# Nanobody mutations against a molybdopterin synthase subunit

The target is the molybdopterin synthase sulfur carrier subunit from Xanthomonadales.

Target sequence: MSVTVTVLYFASLREAAGIEREQVQTAAADLRALYAELDARHGLRWPSQRLRVAVDGAFVGWDDALREGSEVVFIPPVSGG

Starting nanobody, numbered sequentially along the chain: EVQLVESGGGLVQAGGSLRLSCAASGFTGIFDSMDWYRQAPGKQRVVVASIMINGRTVYSNSVKGRFTISRDNAKNTVYLQMNSLKPEDTAVYYCAAGRYDPSTGIYPDYWGQGTQVTVSS

Structure prediction before any mutation:
Amino acid sequence: MSVTVTVLYFASLREAAGIEREQVQTAAADLRALYAELDARHGLRWPSQRLRVAVDGAFVGWDDALREGSEVVFIPPVSGG
Amino acid sequence: EVQLVESGGGLVQAGGSLRLSCAASGFTGIFDSMDWYRQAPGKQRVVVASIMINGRTVYSNSVKGRFTISRDNAKNTVYLQMNSLKPEDTAVYYCAAGRYDPSTGIYPDYWGQGTQVTVSS
């Protein structure tokens, strides 16, 4: 089963992806798998261990499942990385 | 030299409110993010809230619905409105800010020295 989410890219991730936001239809089981798919597509270059992830305005875990229609934000490191 | 200075901490009864401020000096421009962290006695420093350059906010689950982060870009200042405070919110609160510099590829980060918040039961 796939879900559709809106992904927001910020700072260095926005620079790498070349876009600020996109709708993504994905069969990814969790946020870690979603990030891996998007990293392969855009060349985001940060491992997920260096980032924070938020869904609908709350920090969440990388092993949390995706929800249809949610807004996913990847938050790059503030300090030099 | 960029400096972040927190203020607004203090002692408050459970259920009360405080508003923290963090003013940045020595920086021209707008930070990509401004954040609040906290460190309770004997614990690691953890993120509480972030506000990004586009105005989007993110909160830890333990404070969502009770705390509100906001920023005033004209003053290079970030705020944390803390309502419905609990004893578990007792901590030193730190301001942090950063900006990605595409010309150098460097993310300098800046931290304040912290302000104590103590919530009595």

Every structure and change in binding here is predicted rather than measured.

## The CDR loops, the target's Phe10 region and its backbone

The binder's Tyr100, in CDR3, rests against target Ser12. What is the effect of mutating tyrosine 100 to phenylalanine? Predicted to be about neutral, so the start remains the running best. Phe100 contacts target Ala11, Ser12 and Glu15, suggesting that the hydroxyl is dispensable.

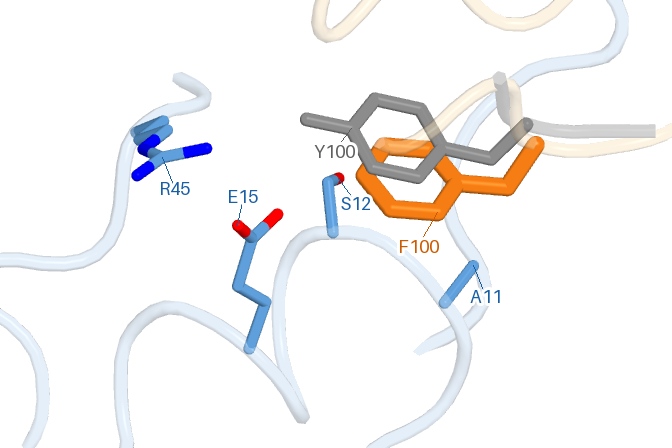
Tyrosine 100 (gray) to phenylalanine (orange), with target Ala11, Ser12, Glu15 and Arg45 in blue. Dashes in these pictures mark polar contacts in a single prediction; the text goes by what most predictions agree on, which may be fewer bonds.

Asp32, in CDR1, has no steady target contact. Is aspartate 32 to isoleucine likely to hurt the interaction? Yes, the prediction is far worse. The mutant cannot be placed reliably on the target, so contacts offer no explanation.

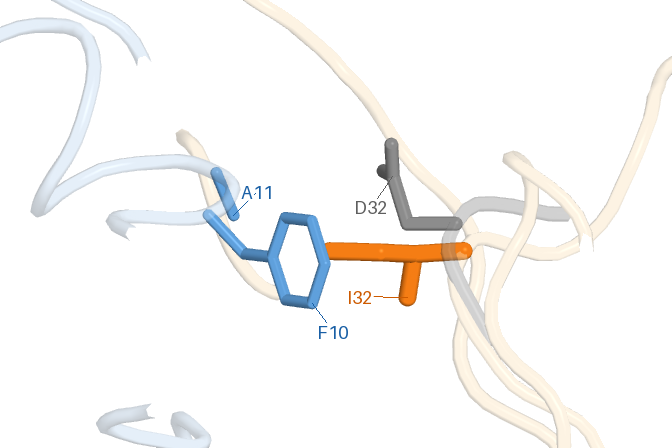
Aspartate 32 to isoleucine, with target Phe10 and Ala11.

At the same position, does aspartate 32 to glycine retain, exceed or fall short of the running best's binding? It is predicted to fall short. Again no dependable complex emerges. Since removing the side chain also hurts, bulk alone seems an unlikely cause.

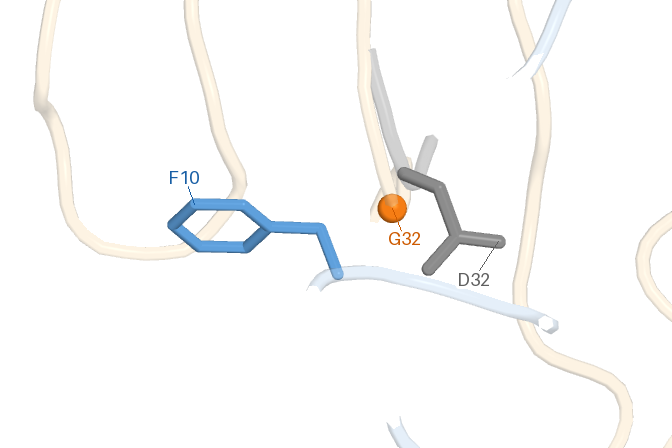
Aspartate 32 to glycine, with target Phe10.

Tyr59, in CDR2, forms backbone-to-backbone hydrogen bonds with target Gly57 and Phe59. Would tyrosine 59 to aspartate loosen the binder's grip? Yes, its modelled grip loosens. The bound arrangement is uncertain, but the ring may help position the backbone for those bonds.

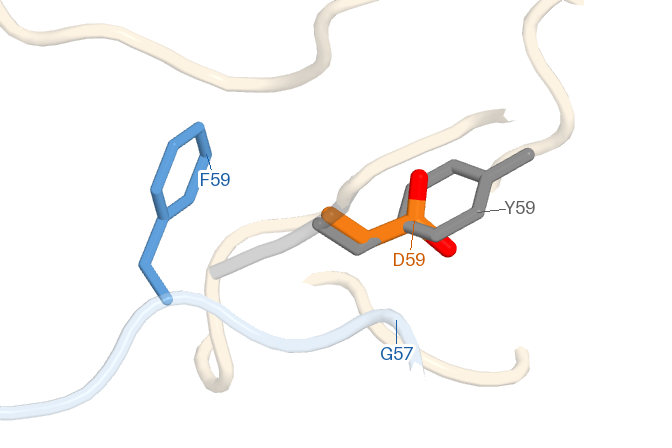
Tyrosine 59 to aspartate, with target Gly57 and Phe59.

CDR2's Met52 lies against target Phe10 and Ile75. Does methionine 52 to tryptophan improve binding, or is it a liability? It is a large predicted liability. No convincing placement is found. A rigid indole may not fit where flexible methionine adapts to the hydrophobic surface.

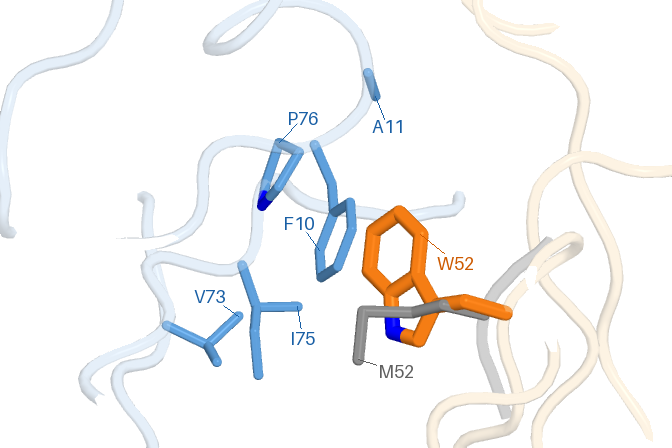
Methionine 52 to tryptophan, with target Phe10, Val73, Ile75 and Pro76.

## The target's C-terminal tail and neighboring surface

Asp109, in CDR3, sits against target Val78 and Ser79. What does aspartate 109 to serine do to binding? It enhances predicted binding, and this mutant becomes the running best. Ser109 keeps the Val78 contact and hydrogen-bonds to Ser79's backbone and side chain, so a small hydroxyl probably suits this tail better than a carboxylate. Binder Val58 and Trp111 gain contacts with target Gly57 and Gly80, respectively.

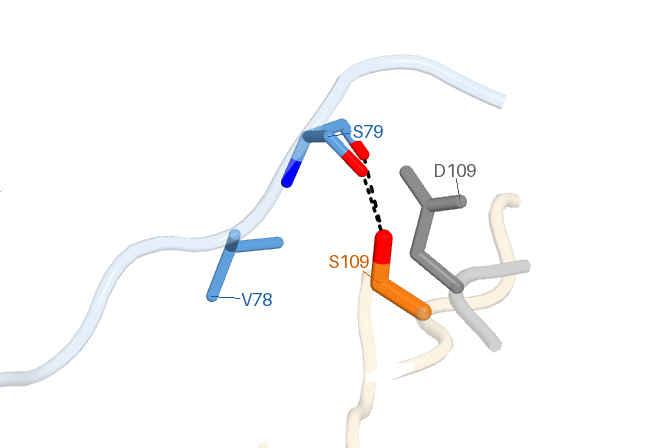
Aspartate 109 to serine, with target Val78 and Ser79.

Binder Asp32 now touches target Ala11. What is the effect of aspartate 32 to phenylalanine? Strongly negative in the prediction. Phe32 still touches Ala11, while binder Val58 loses target Gly57. With isoleucine and glycine also disfavored, aspartate may be supporting the loop's shape.

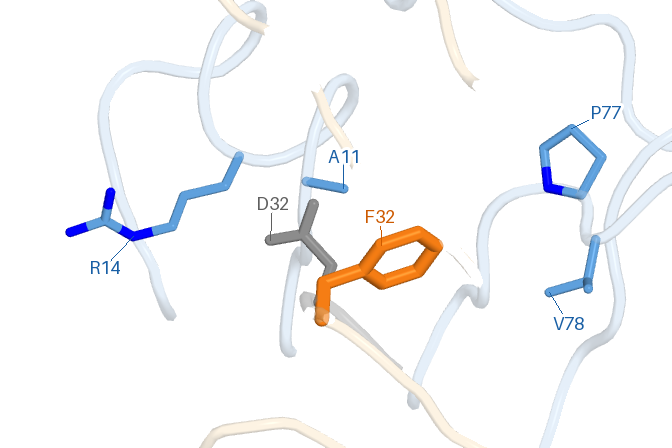
Aspartate 32 to phenylalanine, with target Ala11, Arg14, Pro77 and Val78.

CDR2's Ser50 only grazes target Phe59. Is serine 50 to methionine likely to hurt the interaction? Yes, it is expected to. Met50 reaches target Phe59 and Ile75, but binder Asp32 loses target Ala11 and Val58 loses target Gly57. The longer side chain may nudge the surfaces apart.

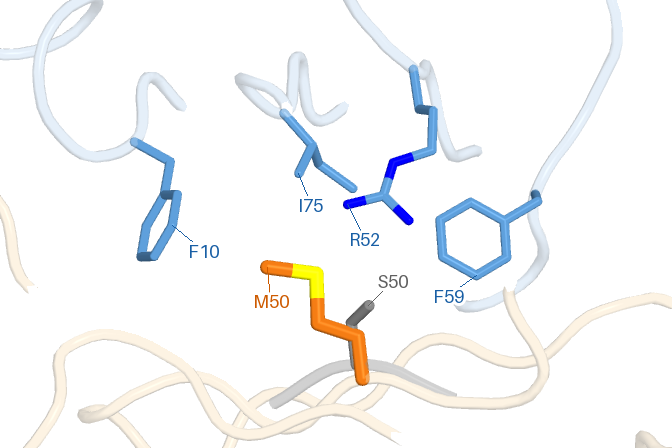
Serine 50 to methionine, with target Phe10, Arg52, Phe59 and Ile75.

CDR2's Thr57 brushes target Gly57. Does threonine 57 to tyrosine retain, exceed or fall short of the running best's binding? Its computed binding falls far short. No reliable complex shows why, though branched threonine may steady the local strand.

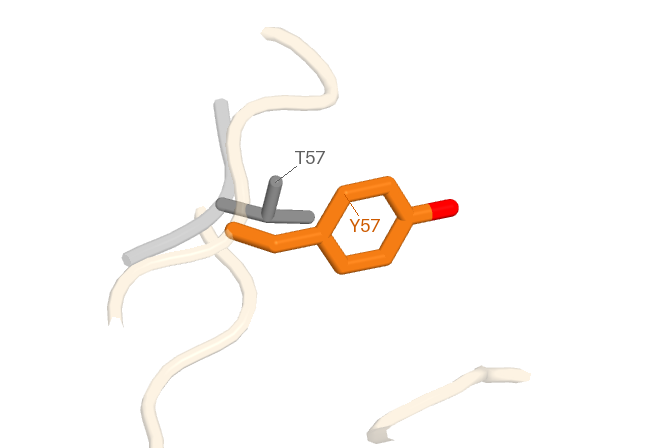
Threonine 57 to tyrosine, with no target residue near enough to draw.

Binder Tyr100 now lies against target Ala11, Ser12 and Glu15. Would tyrosine 100 to leucine cost the binder its grip? Yes, its predicted grip loosens greatly. Leu100 contacts target Ser12 and Trp46, and binder Val58 loses target Gly57. Since phenylalanine is tolerated, a flat aromatic ring seems to matter.

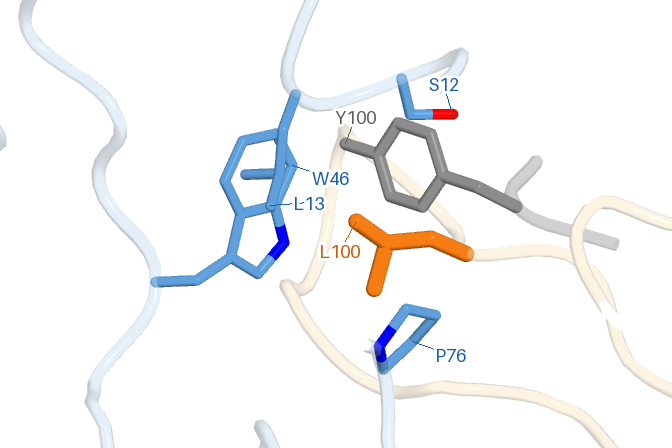
Tyrosine 100 to leucine, the old binder overlaid on the new pose, with target Ser12, Leu13, Trp46 and Pro76.

Ser33, in CDR1, scarcely reaches target Val78. Does serine 33 to lysine improve binding, or is it a liability? It is a severe liability in the model. Its placement is unresolved, but a long, charged side chain probably suits this nonpolar patch poorly.

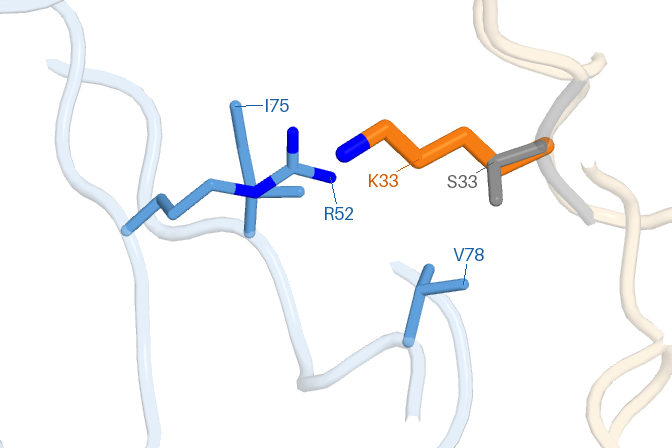
Serine 33 to lysine, overlaid on the earlier design's pose, with target Arg52, Ile75 and Val78.

## CDR2 at target Gly57 and Phe10

Binder Tyr59 still pairs its backbone with target Gly57 and Phe59. What does tyrosine 59 to tryptophan do to binding? It impairs predicted binding. Trp59 keeps the pairing and leans on Gly57, but binder Lys64 loses its hydrogen bond to target Asp56's backbone, and Trp111 leaves target Gly80. Tyrosine may seat this strand better than either a smaller acid or a larger ring.

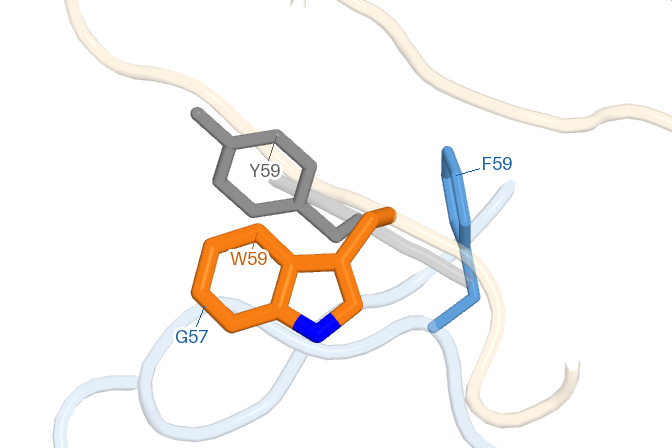
Tyrosine 59 to tryptophan, with target Gly57 and Phe59.

CDR2's Asn54 rests on target Phe10. What is the effect of asparagine 54 to serine? Negative, as computed. Ser54 makes no steady contact, perhaps because it is too short. Binder Asp32 and Tyr107 also lose target Ala11 and Pro76, respectively.

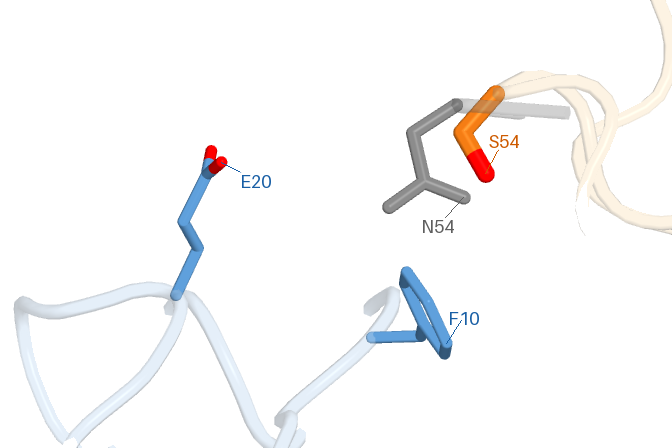
Asparagine 54 to serine, with target Phe10 and Glu20.

## Around target Pro76, Val78 and Phe10

Binder Ser33 has only its glancing contact with target Val78. Is serine 33 to isoleucine likely to hurt the interaction? No, it is predicted to help, and it joins Ser109 in the running best. Ile33 nestles against target Pro76 and Val78, and binder Asp35 also reaches Val78. A compact hydrophobic side chain probably matches these nonpolar partners as lysine cannot.

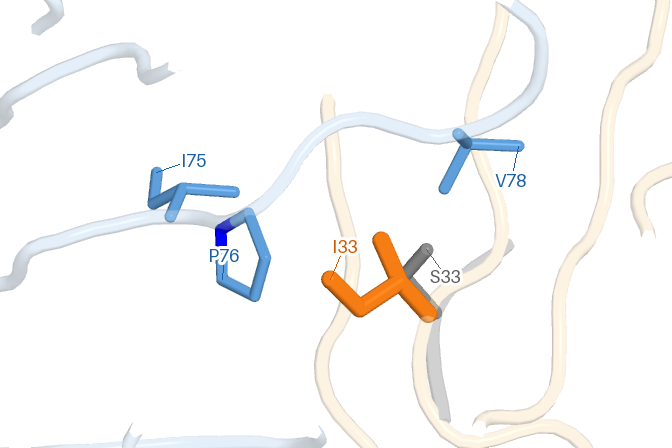
Serine 33 to isoleucine, with target Ile75, Pro76 and Val78.

With binder Ile33 on target Pro76 and Val78, does isoleucine 33 to tyrosine retain, exceed or fall short of the running best's binding? It falls far short in the prediction. Tyr33 keeps Val78 and hydrogen-bonds to target Pro77's backbone, but gives up Pro76. Binder Asp32 loses target Ala11, and Val58 loses target Gly57 and Ile75, suggesting that the large ring shifts the interface.

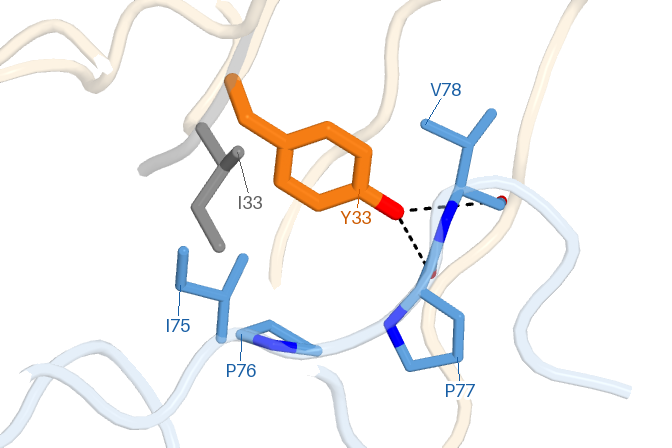
Isoleucine 33 to tyrosine, with target Ile75, Pro76, Pro77 and Val78.

Gly98, in CDR3, just skims target Val78. Would glycine 98 to isoleucine loosen the binder's grip? No, its modelled grip tightens, and the mutation enters the running best. Ile98 contacts target Pro76 and Val78, probably filling space that glycine leaves empty. Binder Ile53, Tyr107 and Trp111 gain target Phe10, Ser12 and Val78, respectively, although binder Ile33 and Asp35 relinquish Val78.

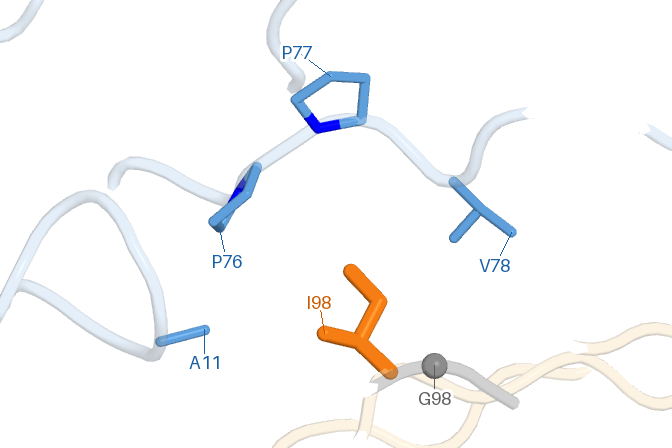
Glycine 98 to isoleucine, with target Ala11, Pro76, Pro77 and Val78.

Binder Asn54 still rests on target Phe10. Does asparagine 54 to leucine improve binding, or is it a liability? It is a predicted liability. Leu54 finds no steady partner, and neighboring Ile53 loses Phe10 too. Given the serine result, the amide's shape and polarity may both matter.

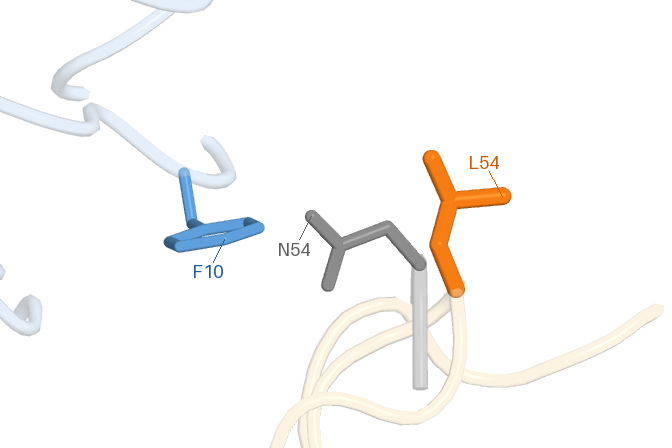
Asparagine 54 to leucine, with target Phe10.

## The whole interface

The overall best carries serine 33 to isoleucine, glycine 98 to isoleucine and aspartate 109 to serine. Its predicted binding is far better than the start's, and its interface is modelled with confidence.

Its sequence: EVQLVESGGGLVQAGGSLRLSCAASGFTGIFDIMDWYRQAPGKQRVVVASIMINGRTVYSNSVKGRFTISRDNAKNTVYLQMNSLKPEDTAVYYCAAIRYDPSTGIYPSYWGQGTQVTVSS

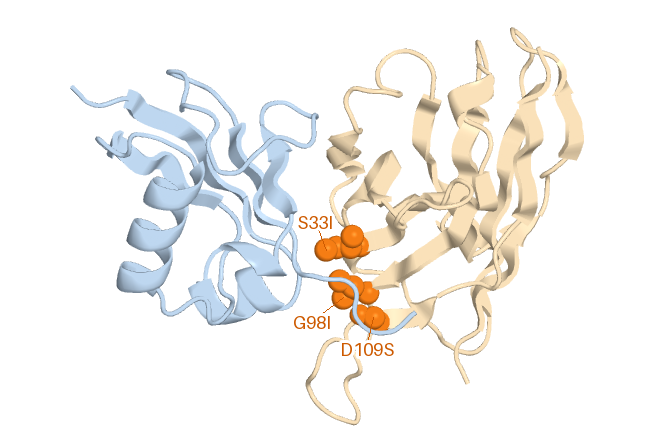
The final complex, with the target pale blue, the binder pale orange and the mutated side chains as orange spheres.

The predictions favor a binder that covers target Phe10, Ile75, Pro76 and Val78 with medium-sized hydrophobic side chains: isoleucine at 33 and 98, and methionine at 52, with asparagine alongside at 54. Along the target's tail they favor backbone hydrogen bonds, supplied by binder Ser109 and Trp111.

The favored design also sets Val47 and Val58 against target Phe59 and keeps Tyr59's backbone pairing. Binder Asp35 and Arg56 form salt bridges with target Arg52 and Glu71, respectively, while Tyr107 covers target Ala11, Ser12 and Glu15. Of these binder positions, only 59 is tested by mutation.

The predictions also favor keeping the binder's Asp32, Ser50, Thr57 and an aromatic ring at 100, although none is a main contact in the final model. They disfavor large rings at 33, 52 and 57, lysine at 33, and added bulk at 50 or 59 that gains a local contact while disturbing others.